User: The target is Immunity protein 30 of a polymorphic toxin system, from Bacillaceae.

Target sequence: MKKTNLAKLISNGDFEEARVIKHEMDMDEFANEIMVIAFEEKDISVYTFIYYLLSSEEDSRLHRIACNLMCHVFKDYKGAYKSGLFHTRRAIELSPNYLAYREMLLFFGSIPNKLISNQELKEVCAFILSKDPNNEAVKAFQSFKSHKV

Starting nanobody, numbered sequentially along the chain: QVQLVETGGGLVQAGGSLRLSCAASGRISSRHSVAWFRQAPGTEREFVALILSDGSTYYADSVKGRFVISRDNDKNMAYLQMNSLKSEDTAIYYCGATFFEHIIFLLDSWDIIYWGQGTQVTVSS

Computed backbone of the complex, before any changes:
Amino acid sequence: MKKTNLAKLISNGDFEEARVIKHEMDMDEFANEIMVIAFEEKDISVYTFIYYLLSSEEDSRLHRIACNLMCHVFKDYKGAYKSGLFHTRRAIELSPNYLAYREMLLFFGSIPNKLISNQELKEVCAFILSKDPNNEAVKAFQSFKSHKV
Amino acid sequence: QVQLVETGGGLVQAGGSLRLSCAASGRISSRHSVAWFRQAPGTEREFVALILSDGSTYYADSVKGRFVISRDNDKNMAYLQMNSLKSEDTAIYYCGATFFEHIIFLLDSWDIIYWGQGTQVTVSS
């Protein structure tokens, strides 16, 4: 019931009613529901709804959702990866010690037209490894670099 | 909706083997990436193994060479063969699925869209 109502409200632009439904959910449930709706409907209004929420109450987890939308659902839009990078950097600013957001930065250094300098990537990897010496995202990123041949 | 059900957990002696199965119901397709995570008491879920939609596999260093992930798309099944089990492998094992196809986004449990309920694996020494 909530899943069907939320998707219809978003597609109709009824964002305030959709916000009310969001506040009845915990953030993990909300994030999951949004990603399901986005992948099934492919409606850009989902991203607009997330930005509507951000404009009234900024939250690093909403920035993570926005990044995932741009980088996976709407990745074919011009500027989608740059938009995702913006959201990743804002998530880091809001939650600077949460390693998952720094791991997300590595994605933007692994795409063909990378958006992050080699110097920043080196610093990000060093920071992550200082907190988590066996970090799997750093290992995966380093594997991409070794397969560039 | 997609629902995932894990089976095959249990009690096993160190050095032994178990095979976990993940049955999907609903509209899961060959386009989903499937991952196994595990969680010991008092810890966060940690990545174990992943199989992408193209069949590529990745493993955490702690299980590499001992665990094998596979899938059977015709049966909507994924499997985790666990060999040479150690007491450190004791955890609840979760099967997860997502549309994400880039490994950096598949190593964090937060990026998994569908989850099973988990199955307990206990390795006694």
């Amino acid at each position: 019931m909530k899943k069907t109502n939320l998707a219809k409200l978003i597609s109709n632009g009824d964002f305030e009613e959709a916000r009310v439904i969001k506040h009845e959910m915990d953030m993990d449930e909300f994030a999951n529901e949004i990603m399901v709706i986005a992948f099934e409907e492919k409606d850009i209004s989902v991203y607009t709804f997330i930005y509507y929420l951000l404009s009234s109450e900024e939250d690093s987890r909403l920035h993570r959702i926005a990044c995932n939308l741009m980088c996976h659902v709407f990745k074919d839009y011009k500027g989608a990866y740059k938009s995702g990078l913006f959201h990743t950097r804002r998530a880091i600013e809001l939650s600077p010690n949460y390693l998952a957001y720094r791991e997300m930065l590595l994605f933007f250094g692994s795409i063909p037209n990378k958006l992050i300098s080699n110097q920043e990537l080196k610093e990000v990897c060093a920071f992550i490894l200082s907190k988590d010496p066996n970090n799997e995202a750093v290992k995966a990123f380093q594997s991409f670099k070794s397969h560039k041949v | 909706q997609v629902q995932l059900v894990e089976t095959g957990g249990g009690l096993v002696q160190a050095g032994g083997s178990l095979r976990l199965s993940c049955a999907a119901s609903g509209r899961i397709s060959s386009r989903h990436s499937v991952a196994w995570f595990r969680q010991a008491p008092g810890t966060e879920r940690e990545f174990v193994a992943l199989i992408l939609s193209d069949g590529s596999t990745y493993y955490a260093d702690s299980v590499k060479g001992r665990f094998v992930i596979s899938r059977d798309n015709d049966k909507n099944m994924a499997y985790l063969q666990m060999n040479s089990l150690k007491s450190e492998d004791t955890a609840i094992y979760y099967c997860g699925a997502t549309f994400f196809e880039h490994i950096i986004f598949l190593l964090d449990s937060w990026d998994i869209i569908y989850w099973g309920q988990g199955t307990q694996v206990t390795v006694s020494s």

Reply: Every structure and effect on binding described here comes from computation, not experiment.

User: After I104Y/F105L in CDR3, does the binder bind more or less avidly?

Reply: Apparently neither; predicted binding is about unchanged. Binder position 104 trades target L106 and F107 for A140 and F144, keeping F141. Leucine at 105 still touches target F107 but no longer H72. That hydrophobic patch seems to accommodate some rearrangement. The starting design remains the running best.

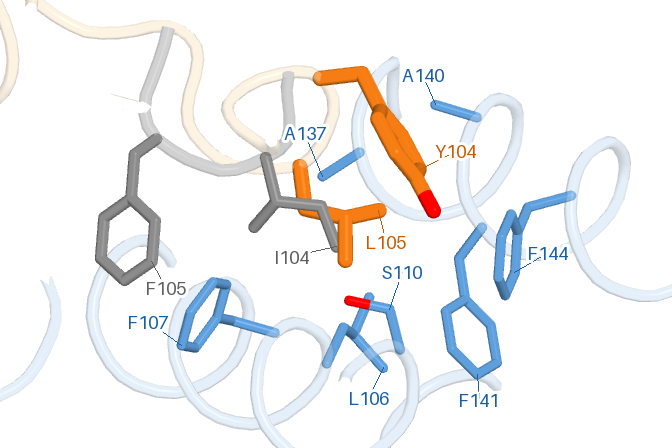
I104Y/F105L near target L106, F107, A140, F141 and F144, with old side chains gray, new ones orange and target residues blue. The close-ups each come from a single predicted structure, whose polar contacts are dashed; the description keeps to bonds found in a majority of the models.

User: Does F105K/W110Y, also in CDR3, strengthen or weaken the complex?

Reply: It weakens it greatly in the prediction, leaving no reliable pose. Binder F105 lies against target H72 and F107, while W110 hydrogen-bonds to target D28 and rests on A31, R64 and I65. A charge beside those rings or a smaller aromatic at 110 could each be responsible.

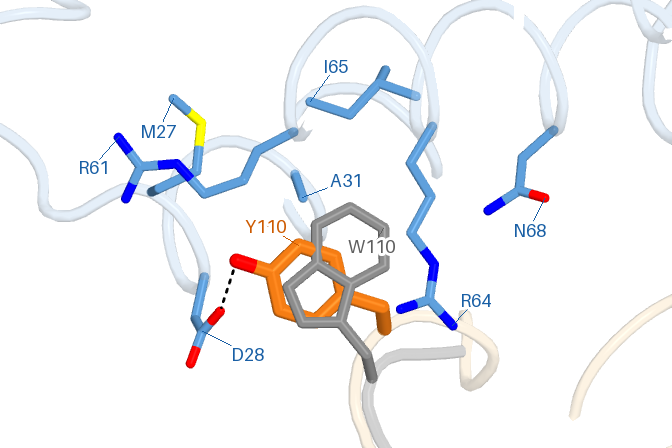
W110Y near target D28, A31, R64 and I65.

User: Would you expect F99R/F105S to help the binder engage the target?

Reply: Yes, it is predicted to help greatly, and it becomes the running best. In CDR3, R99 keeps phenylalanine's contact with target F39, despite bringing its positive charge near K42. S105 replaces packing against target H72 and F107 with a hydrogen bond to H72. Binder Y58, in CDR2, now meets target A140 and bonds to its backbone, while I104 reaches F144. The smaller serine may let the loop settle differently, but the credit belongs to the pair.

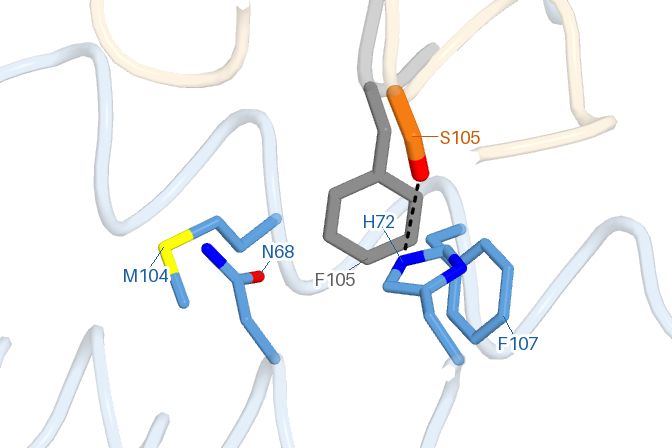
F105S near target N68, H72 and F107.

User: Does the L107V/I113L variant lose affinity?

Reply: Yes, predicted affinity falls. Within CDR3, V107 still touches target E136 and A137. Position 113 keeps target F39 and gains V36, but loses M35 and its backbone hydrogen bond to N32. Binder Y114 also leaves target V36. Either the shorter valine or this shift could account for the drop.

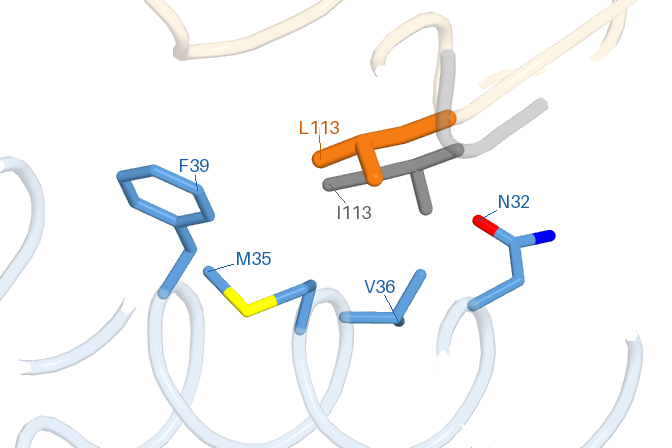
I113L near target N32, M35, V36 and F39.

User: Does I103P/L107V favour binding or disfavour it?

Reply: It strongly disfavours it, as modelled. Both CDR3 positions keep their partners, target F144 for 103 and E136 and A137 for 107, but binder Y58 loses its hold on A140. Proline restricts the backbone and may distort the loop, although valine could contribute too.

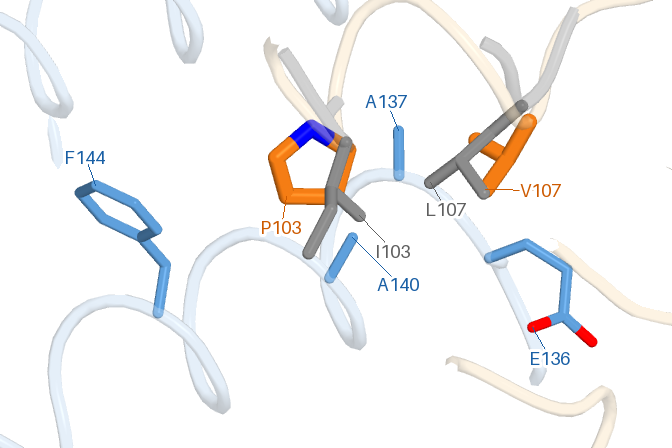
I103P/L107V near target E136, A137, A140 and F144.

User: Can the F100Y/D108F variant out-bind the running best?

Reply: No, it is predicted to fall far short, with no dependable pose. In the running best's CDR3, F100 nestles among target M35, F39, N68 and H72, and D108 forms a salt bridge with R64. Adding a hydroxyl to that ring and replacing the acid with a bulky hydrophobe are both plausible costs.

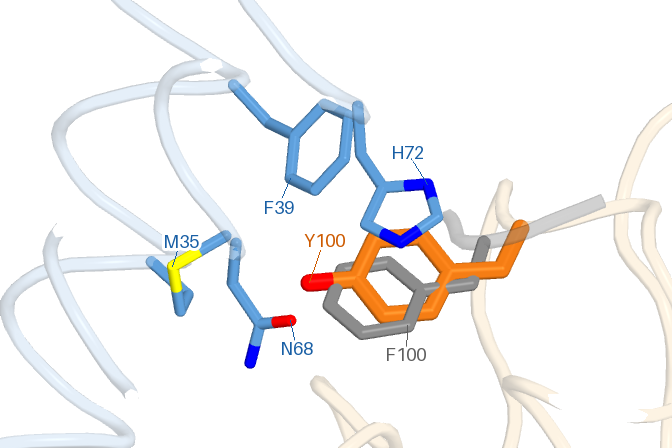
F100Y near target M35, F39, N68 and H72.

User: After F100Y/Y114V, is binding more or less avid?

Reply: Much less avid, the prediction suggests. Y100 keeps phenylalanine's neighbours and even hydrogen-bonds to target N68. At the end of CDR3, V114 loses tyrosine's contact with target V36, and binder H102 and I103 leave F144. The extra hydrogen bond does not rescue the pair.

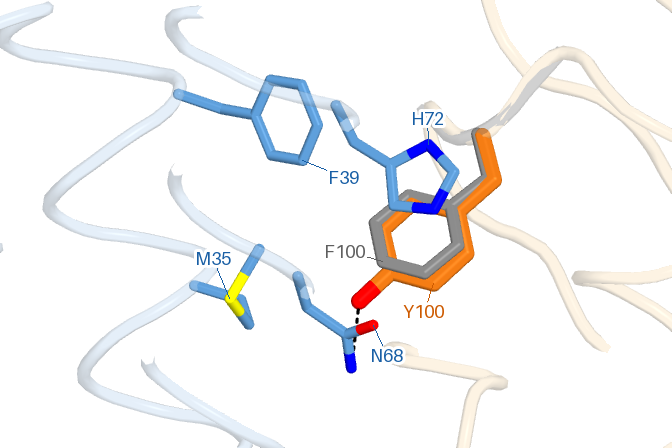
F100Y near target M35, F39, N68 and H72.

User: Does R99M/S105F strengthen or weaken the complex?

Reply: It weakens the modelled complex sharply. M99 still touches target F39, while F105 returns to packing on H72 and F107 in place of serine's hydrogen bond. The contacts of binder Y58 with A140 and I104 with F144 disappear. This largely undoes round three, though it cannot separate the two positions.

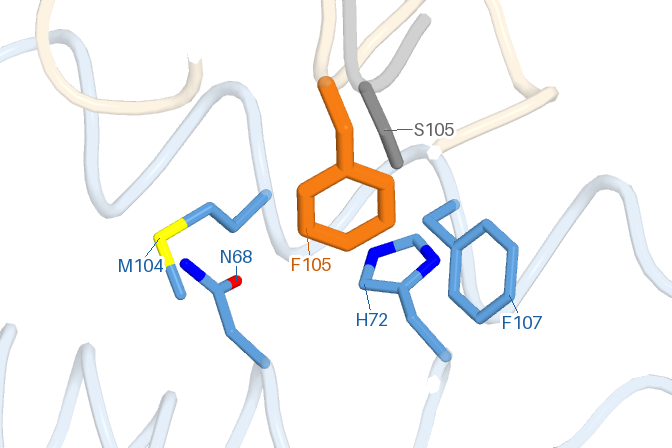
S105F near target N68, H72 and F107.

User: Would you expect R99F/F100H to help engagement?

Reply: No, it is expected to hinder it severely. F99 keeps target F39, but H100 retains only N68, giving up M35, F39 and H72. Binder Y58 also loses its hydrogen bond. Histidine is smaller and more polar than phenylalanine and probably fills this site poorly, though losing arginine may matter too.

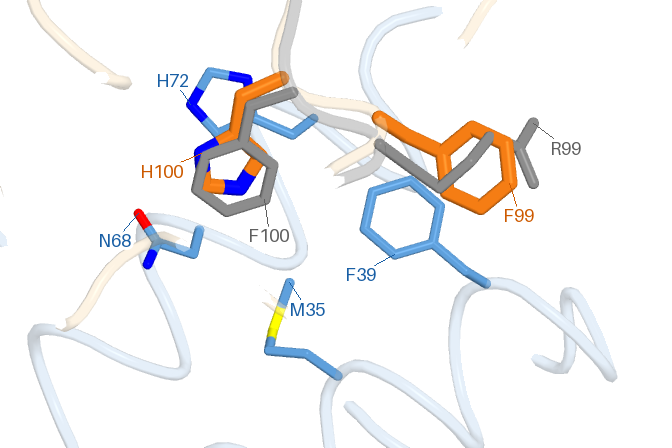
R99F/F100H near target M35, F39, N68 and H72.

User: Does the H102S/I113L variant lose affinity?

Reply: No, predicted affinity is about preserved, and the running best stays. In CDR3, S102 keeps target F107 but gives up histidine's contact with F144 and hydrogen bond to S110, which therefore look dispensable. L113 holds the same target partners as isoleucine: N32, M35 and F39.

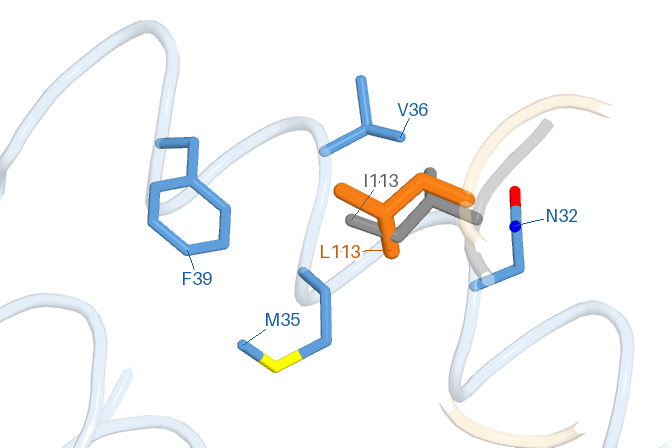
I113L near target N32, M35, V36 and F39.

User: Does F100M/I104D favour binding or disfavour it?

Reply: It heavily disfavours predicted binding, and no trustworthy pose emerges. Binder I104 sits among target L106, F107, F141 and F144, where burying an aspartate would probably be costly. Methionine also removes the ring that F100 sets against target M35, F39 and H72, so blame cannot be assigned.

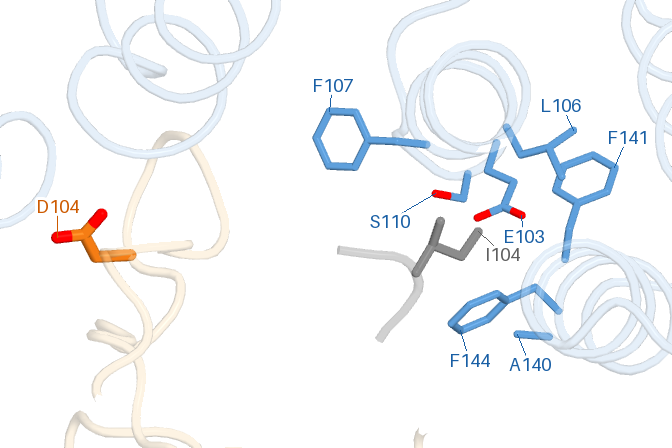
I104D, laid onto the earlier design's pose, near target E103, L106, F107, F141 and F144.

User: Can the H102S/L107V variant out-bind the running best?

Reply: No, it falls short in the prediction. S102 again keeps only target F107, V107 stays on E136 and A137, and binder I104 shifts from F144 to A140. Since H102S is tolerated in round ten and each L107V variant fares worse, valine is the likelier cause, perhaps because it fills less space than leucine.

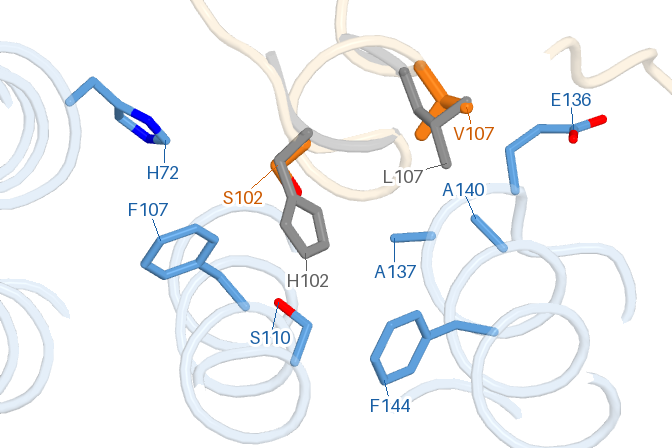
H102S/L107V near target F107, S110, E136, A137 and F144.

User: After H102S/I113Q, is binding more or less avid?

Reply: Neither, it seems; computed binding is much the same, so neither mutation is kept. S102 behaves as before. Q113 exchanges target F39 for V36 while keeping M35 and the hydrogen bond to N32. That bond uses the binder's backbone, which may explain why a polar side chain is tolerated.

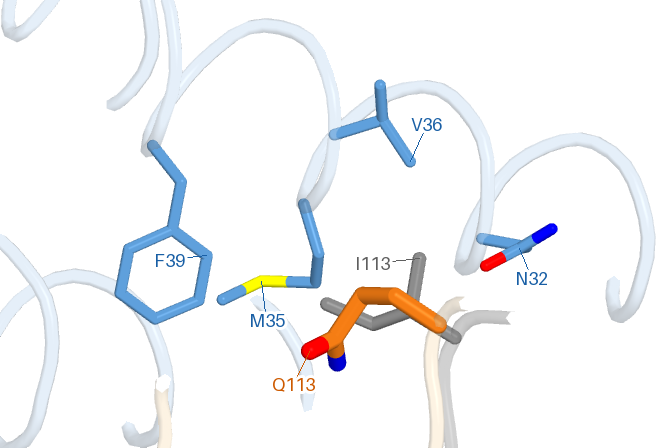
I113Q near target N32, M35, V36 and F39.

User: Does D111N/I113L strengthen or weaken the complex?

Reply: It strengthens the predicted complex and becomes the running best. In CDR3, N111 keeps aspartate's hydrogen bond to target N68 but loses the salt bridge to R64, which binder D108 still engages. L113 moves from target M35 to V36, retaining F39 and N32. The contacts do not readily explain the gain. Shedding one of two nearby negative charges might help, but neither mutation is tested alone.

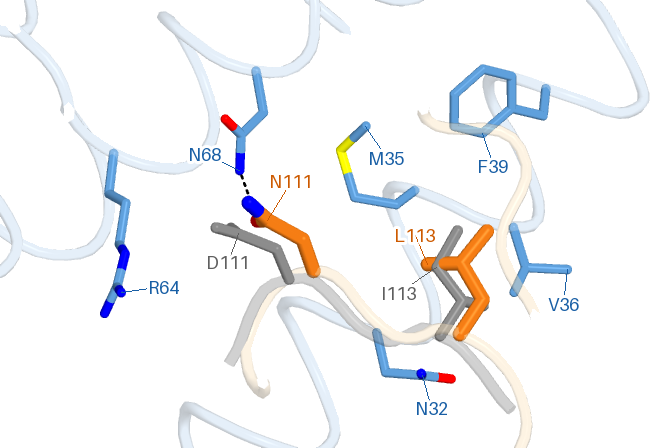
D111N/I113L near target N32, M35, V36, F39, R64 and N68.

User: Would you expect S105N/Y114N to help engagement?

Reply: No, it is expected to hinder it. N105 preserves serine's hydrogen bond to target H72, but N114 loses tyrosine's contact with V36. As in round seven, a smaller residue at 114 accompanies a decline, suggesting that the ring's reach matters, though both rounds carry another mutation.

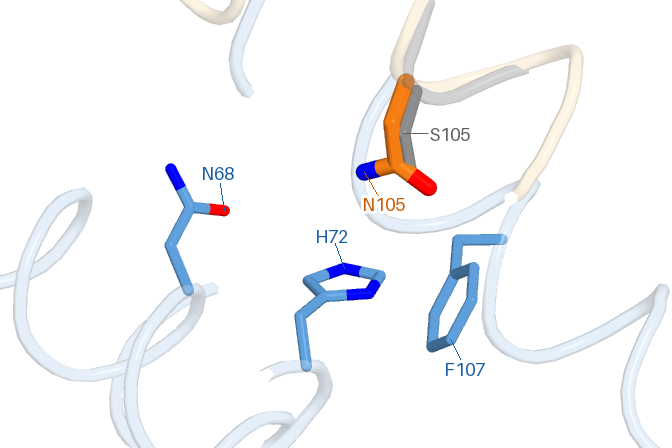
S105N near target N68, H72 and F107.

User: Which design is best overall?

Reply: The round fourteen design, carrying F99R/F105S/D111N/I113L. It is predicted to bind far better than the start, with a confidently modelled interface.

Its sequence: QVQLVETGGGLVQAGGSLRLSCAASGRISSRHSVAWFRQAPGTEREFVALILSDGSTYYADSVKGRFVISRDNDKNMAYLQMNSLKSEDTAIYYCGATRFEHIISLLDSWNILYWGQGTQVTVSS

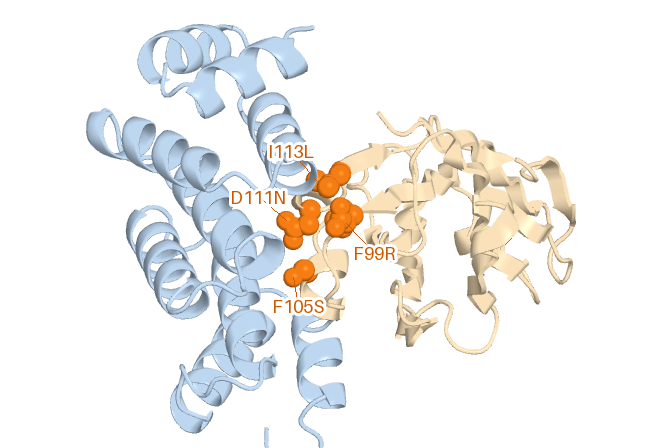
The final complex, with the target pale blue, the binder pale orange and side chains that differ from the start as orange spheres.

User: What does this target want from a binder?

Reply: The predictions favour a CDR3 with hydrophobic anchors: F100 against target M35, F39, N68 and H72, a nonpolar residue such as I104 against L106 and F141, L107 against E136 and A137, W110 against A31 and R64, and Y114 against V36. Around them, they favour binder R99 paired with a small, polar S105 bonding to target H72, and neutral N111 paired with L113. Binder D108 supplies a salt bridge to target R64, and Y58 holds A140. Binder positions 102 and 113 appear more forgiving.

With the caveat that every mutation comes in a pair, the predictions argue against replacing binder F100, D108 or W110, placing charge at 104 or 105, putting proline at 103, and shrinking L107 or Y114.